# Mutating a minibinder against the small subunit of acetolactate synthase

The target was the small subunit of acetolactate synthase from Eubacteriales, or possibly one domain of it. The binding site comprised a helix, the edge of a strand and the loops beside them.

Target sequence: MKKFTIDLFVNNRFGVLNRITGLYCKRAYNIESIQAGPTEIPGCTKIEIVSTGDDYMRTQVISQLEKLYDVRKVELLSEMDGE

Starting minibinder, 84 residues: GSPLLSIKVKFKRKPNAKASEEDKNLGDELIQLIGNLIEAHKDKPGKPIKVIFNTGASKEELEKEKEKIEKAFKGVADVEAEVT

Modelled complex:
Amino acid sequence: MKKFTIDLFVNNRFGVLNRITGLYCKRAYNIESIQAGPTEIPGCTKIEIVSTGDDYMRTQVISQLEKLYDVRKVELLSEMDGE
Amino acid sequence: GSPLLSIKVKFKRKPNAKASEEDKNLGDELIQLIGNLIEAHKDKPGKPIKVIFNTGASKEELEKEKEKIEKAFKGVADVEAEVT
Repeated sequence: MKKFTIDLFVNNRFGVLNRITGLYCKRAYNIESIQAGPTEIPGCTKIEIVSTGDDYMRTQVISQLEKLYDVRKVELLSEMDGE
Repeated sequence: GSPLLSIKVKFKRKPNAKASEEDKNLGDELIQLIGNLIEAHKDKPGKPIKVIFNTGASKEELEKEKEKIEKAFKGVADVEAEVT
């Protein structure tokens, strides 16, 4: 199990944050932390999610998040693999 | 029988950030989000979940939203909110 951090850049916050957490809920993915805030780009919100899971879960969640409406970009920031 | 899920909410005011129209509904948005977190973790023991919102909303407005979310989940989850 590895701790990983994903940044999402989304169009507006309304409804999108709940669709994201709803996806995690439906698939029973854990969330250790979630942080949301404005960016310098109007109408663009940055959402950062820290989770723990294996390589399969990480790959799946990124793929699924990229398919959500209003998600502009999904970036994997870090992966803790024991060192 | 399981312990209540612990959720720590932090509102981080950004003095230079512009408040958005969406911040007017922050409490309702958070109630939905926390509900999703509870459902996702209902059968899983774990450490407290951290939820952080960076916002330009006023301190007074955020204190109202804090009270709203803490009241909404009383007895359902251990929700603690802080305005910083």

The structures and outcomes described here were all predicted by computation, and none was checked at the bench.

At the outset, the binder's first helix lay against the target from R13 and F14, past L17, N18, T21 and C25, to I31. Its second strand paired with target E32, I34 and A36 through backbone hydrogen bonds. Every mutation was made in the binder, on the best design so far.

## E29K, K50I and N54H

Predicted binding by the E29K, K50I, N54H variant trailed far behind that of the starting design. No reliable complex emerged, so the new contacts were unknown. Binder E29 had formed a salt bridge with target R13, and lysine there plausibly turned attraction into repulsion, although the two mutations in the pairing strand may also have contributed.

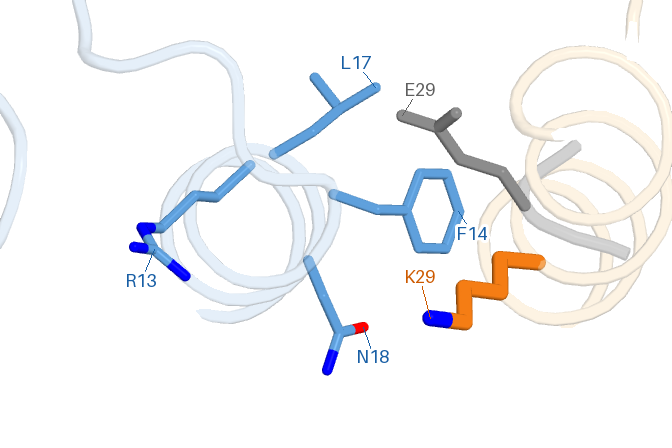
E29K near target R13, F14, L17 and N18, with the old side chain gray, the new one orange and target residues blue. Dashes in these pictures mark polar contacts in a single prediction; the description keeps to bonds found in a majority of the models.

## L33F, K44F and F53L

Owing to L33F, K44F and F53L, the modelled complex weakened sharply and had no dependable arrangement. Binder L33 and F53 had both rested against target L17, so that hydrophobic patch was reshaped from two sides. Phenylalanine also lacked the donor group with which binder K44 could reach the backbone of target A28.

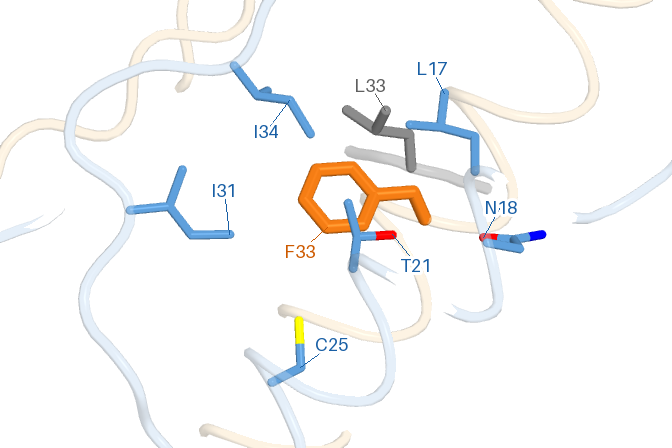
L33F beside target L17, N18, T21 and I34.

## A40F, I52L and F53Y

Judged against the starting design, A40F, I52L and F53Y conferred greatly diminished predicted binding. Again the binder could not be placed with confidence. Its small A40 had sat against target C25, where a ring may not have fitted. The other mutations altered side chains that had touched target Q35 (binder I52) and R13, L17 and A36 (binder F53).

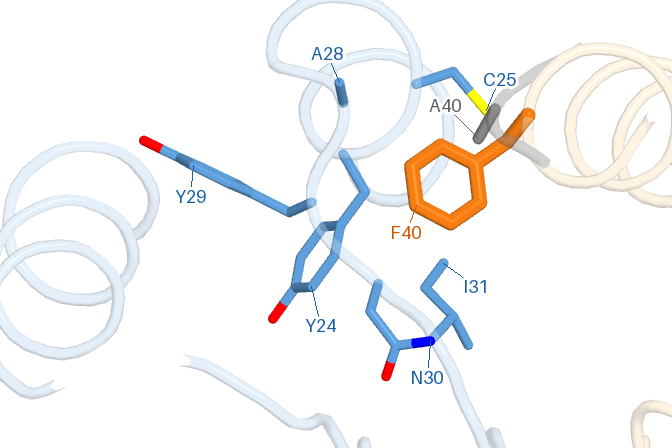
A40F among target Y24, C25, A28 and I31.

## Q32P, K47R and F53V

Carrying Q32P, K47R and F53V, the binder was predicted to attach about as firmly as before. Proline kept contact with target N18 but could not hydrogen-bond to it as glutamine had. Binder L33 also lost its bond to that residue, while binder N36 gained one. Arginine preserved the salt bridge to target E32. Valine left target R13 and L17 and only grazed A36, suggesting that the ring at binder position 53 was dispensable in this combination.

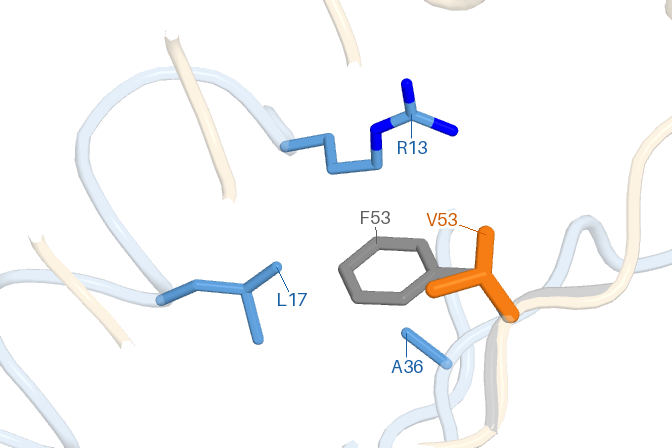
F53V facing target R13, L17 and A36.

## L33F, K47R and P48K

Given L33F, K47R and P48K, the variant was expected to fall far short of the starting design in binding. Binder F33 added target I34 to its contacts with L17 and T21, but the backbone hydrogen bond to N18 disappeared, as did the bond from binder N36 to target T21. This time binder R47 made no salt bridge, and position 48 stayed marginal. The larger ring may have displaced the binder's helix.

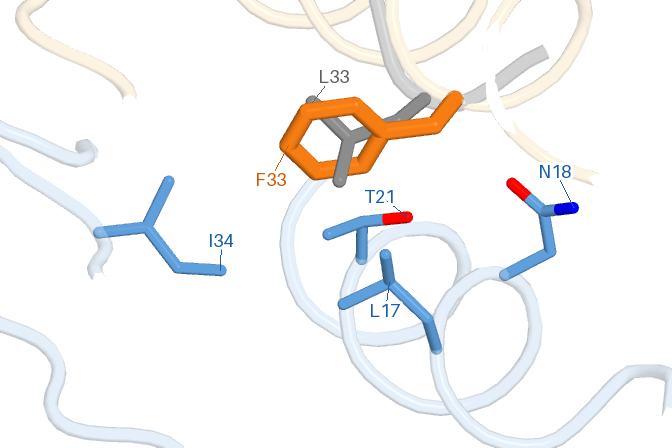
L33F with target L17, N18, T21 and I34.

## L33F, K44Y and F53H

Computed binding by the L33F, K44Y, F53H variant lagged far behind that of the starting design, with no trustworthy complex to inspect. Histidine put a polar ring where binder F53 had met target L17, and tyrosine replaced the lysine bonded to target A28. L33F was common to three heavy losses, which made it a suspect, though it was never tried alone.

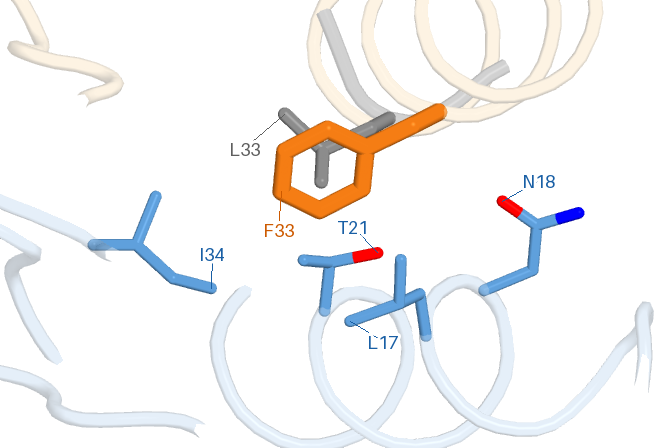
L33F in the vicinity of target L17, T21 and I34.

## I49V, I52F and N54S

With I49V, I52F and N54S, the predicted complex weakened. Binder position 49 still only brushed target I31 and E32. Positions 52 and 54 kept their backbone pairing with target I34 and A36, and the new phenylalanine lay on Q35 as isoleucine had. These contacts did not explain the decline.

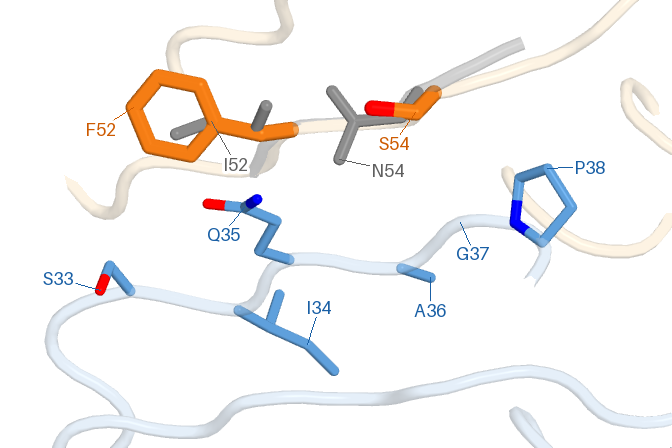
I52F and N54S along the target strand, including I34, Q35 and A36.

## K14L, A40G and K50E

Compared with the starting design, K14L, A40G and K50E conferred improved predicted binding. Binder K14 had made no lasting contact, whereas leucine settled against target P38, a suitably nonpolar partner. Glycine only skimmed target C25 and A28, and binder E50 retained the backbone pairing with target E32 and I34.

Elsewhere, binder D28 and E29 came onto target F14 and binder N36 gained a hydrogen bond to target N18, while E22 and D23 lost polar links to target R13. The added packing may have outweighed those losses, though no single mutation could be credited. All three were carried forward.

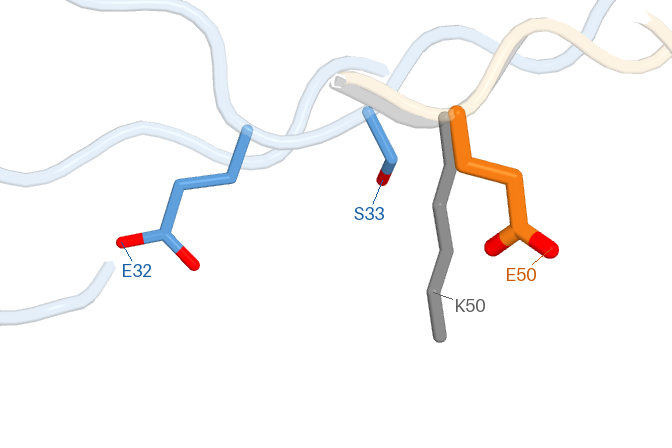
K50E opposite target E32 and S33.

## S2P, E22M and E29I

Bearing S2P, E22M and E29I, the binder was expected to attach more firmly than the best design so far. Binder E22 had touched target N12 and R13 and hydrogen-bonded to the F14 backbone; methionine lay against target T45 instead. Isoleucine kept position 29 on target F14, and position 2 stayed clear of the interface. Replacing two charges with nonpolar side chains may have made this surface easier to bury. This variant became the best design so far.

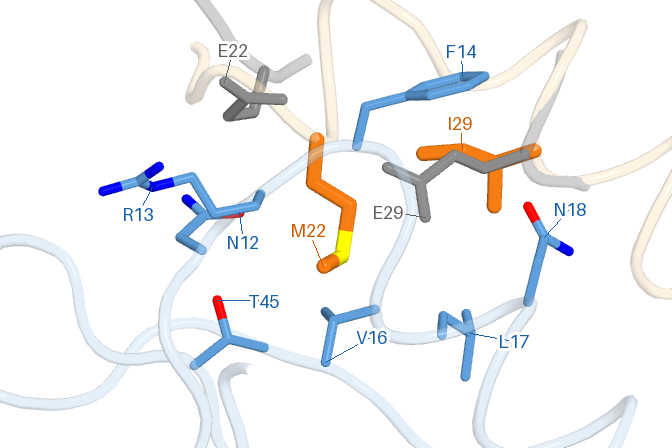
E22M and E29I near target N12, R13, F14 and T45.

## N36S, E39D and E50F

Given N36S, E39D and E50F, the variant was predicted to fall short of the best design so far in binding. Binder N36 had both packed against and hydrogen-bonded to target T21, but serine hardly reached it. Aspartate likewise drew back from target C25. Binder F50 kept the strand pairing and the contact with target S33, so the shortened helix side chains were the likelier cause.

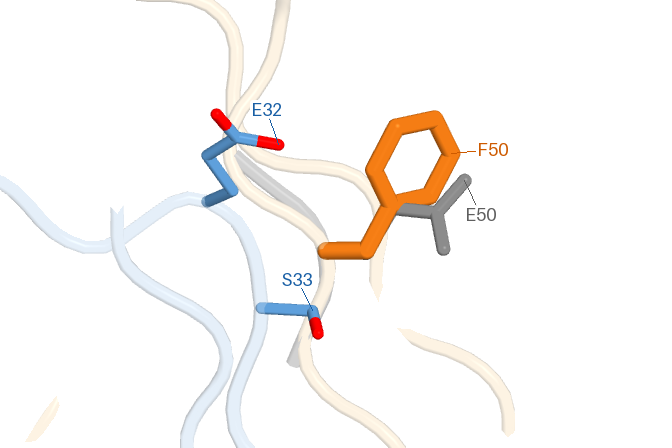
E50F across from target E32 and S33.

## I29F, E39Y and I49F

Modelled binding by the I29F, E39Y, I49F variant trailed that of the best design so far by a wide margin. Binder F29 reached target L17 as well as F14, but Y39 scarcely met target C25 and F49 remained peripheral. Packing was lost between binder D28 and target F14, binder N36 and target T21, and binder H41 and target N30. The added bulk may have unseated the helix.

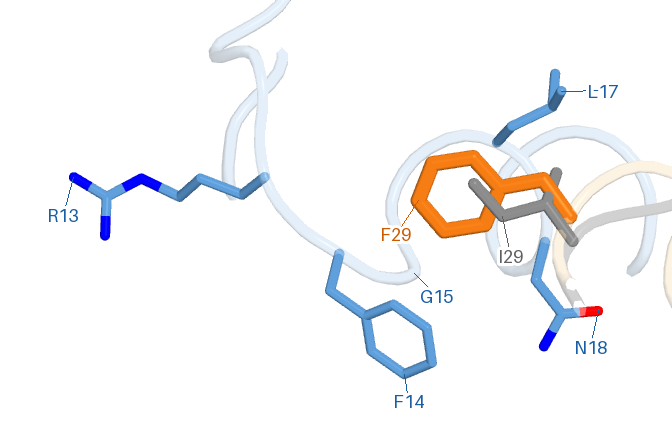
I29F beside target R13, F14 and L17.

## S20L, E21W and N36Q

Through S20L, E21W and N36Q, the computed complex weakened. Binder L20 still bonded to target N12, through backbone, and gained P38. Tryptophan turned a marginal position into one touching target N12, L17 and T45. Binder Q36 hydrogen-bonded to target T21 and the N18 backbone but no longer packed against T21. That loss may have mattered, and the extra contacts brought no net gain.

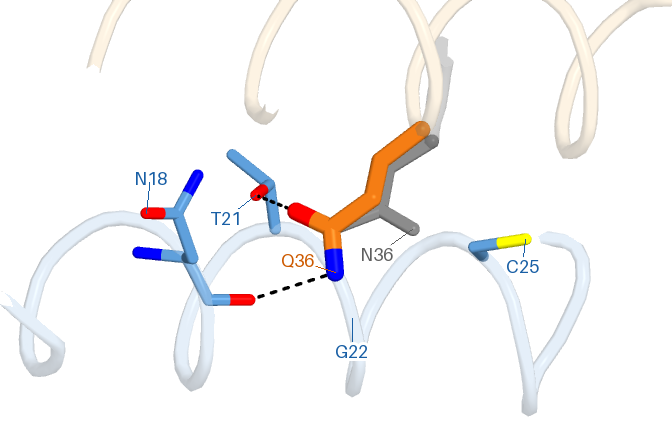
N36Q next to target N18, T21, G22 and C25.

## S20T, D28F and V51F

Set against the best design so far, S20T, D28F and V51F conferred much poorer predicted binding. Threonine kept the hydrogen bond to target N12 and added packing there. Binder F28 lay on target F14 as aspartate had, and F51 pressed on target I34, which valine had only grazed. Binder N36 again lost its packing on target T21, perhaps because a ring crowded the interface.

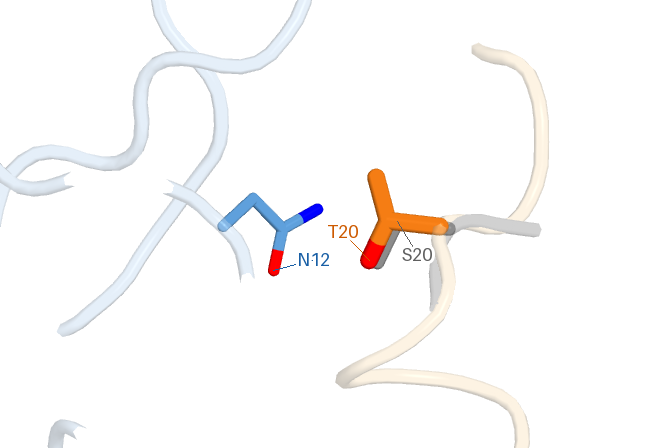
S20T with target N12.

## M22A, I29V and L37V

Carrying M22A, I29V and L37V, the binder was predicted to attach less firmly. Alanine touched target F14 in place of T45, binder V29 stayed on F14, and binder V37 nearly lost target I31. Binder N25 and D28 also left target F14. Although binder L33 regained its backbone bond to target N18, the smaller side chains probably left the interface underfilled.

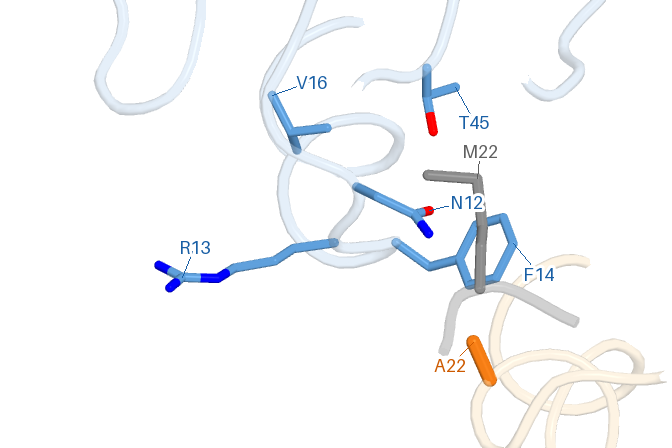
M22A near target N12, F14 and T45.

## M22N, L33H and N54M

Given M22N, L33H and N54M, the variant was expected to bind far more weakly than the best design so far. Binder N22 traded target T45 for a hydrogen bond to N12, and M54 added packing on target Q35 and G37. Binder H33 kept target L17 and T21, reached I34 and hydrogen-bonded to N18 and T21. However, binder N25 and D28 left target F14, and binder F53 left target L17. As with phenylalanine, a ring at position 33 may have disturbed the surrounding fit.

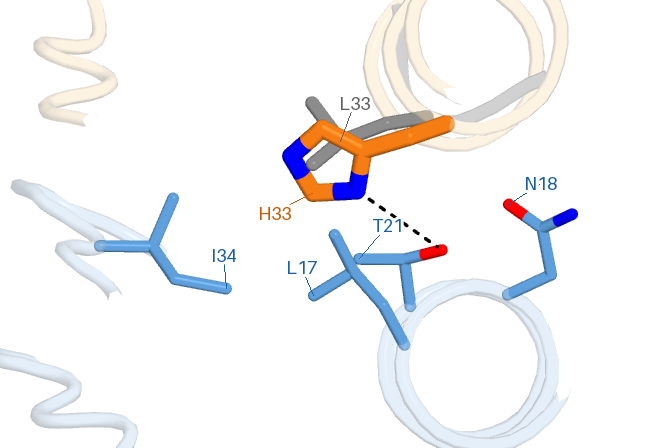
L33H among target L17, N18, T21 and I34.

## S20T, I29E and K44R

Predicted binding by the S20T, I29E, K44R variant resembled that of the best design so far, and the mutations were not kept. Threonine preserved the bond to target N12. Binder E29 lay on target F14 and hydrogen-bonded to the G15 backbone, while binder M22 gained target L17. Arginine gave up the bond to target A28 and only brushed N30. Gains and losses may have balanced, and position 29 evidently did not have to be hydrophobic.

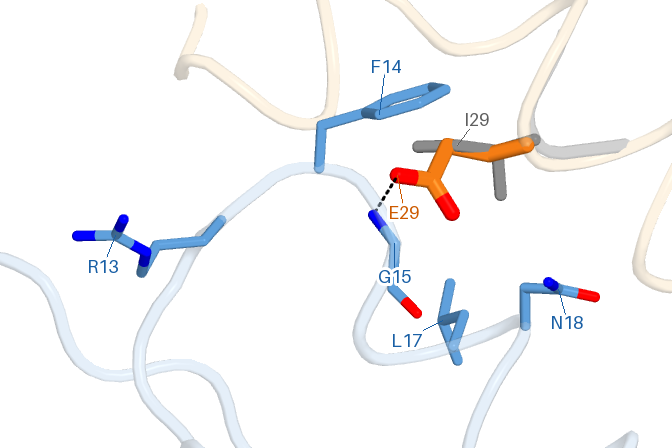
I29E beside target F14, G15 and L17.

## What this target wants from a binder

The best design overall carried S2P, K14L, E22M, E29I, A40G and K50E. Its predicted binding was far better than that of the starting design, and its interface was modelled with confidence.

Final sequence: GPPLLSIKVKFKRLPNAKASEMDKNLGDILIQLIGNLIEGHKDKPGKPIEVIFNTGASKEELEKEKEKIEKAFKGVADVEAEVT

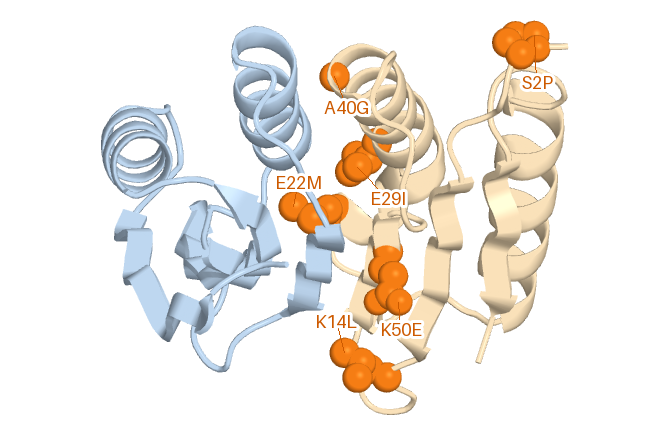
The final complex, with the target pale blue, the binder pale orange and side chains that differ from the start as orange spheres.

Mutations always came in groups, so preferences at single positions remained inferences. The predictions favored a binder strand pairing through positions 50, 52 and 54 with the backbone of target E32, I34 and A36, alongside a closely fitted helix. On that helix they favored leucine at 33 against target L17 and T21, asparagine at 36 to both pack and hydrogen-bond at T21, and leucine at 37 against I31. Binder E39 covered target C25, and H41, unchanged throughout, bonded to the backbone of target I31.

At the other end of the site, the predictions favored nonpolar side chains at binder positions 14 and 22, against target P38 and T45, and a small hydroxyl side chain at 20 for target N12. Target F14 was covered by binder N25, D28 and either isoleucine or glutamate at 29.

The changes to avoid, on these predictions, were rings at binder position 33, added aromatic bulk at 28, 29, 39, 40 or 51, lysine at 29, and shorter side chains at 22, 36, 37 or 39. Extra contacts at one spot repeatedly failed to help when packing on target F14 or T21 was lost.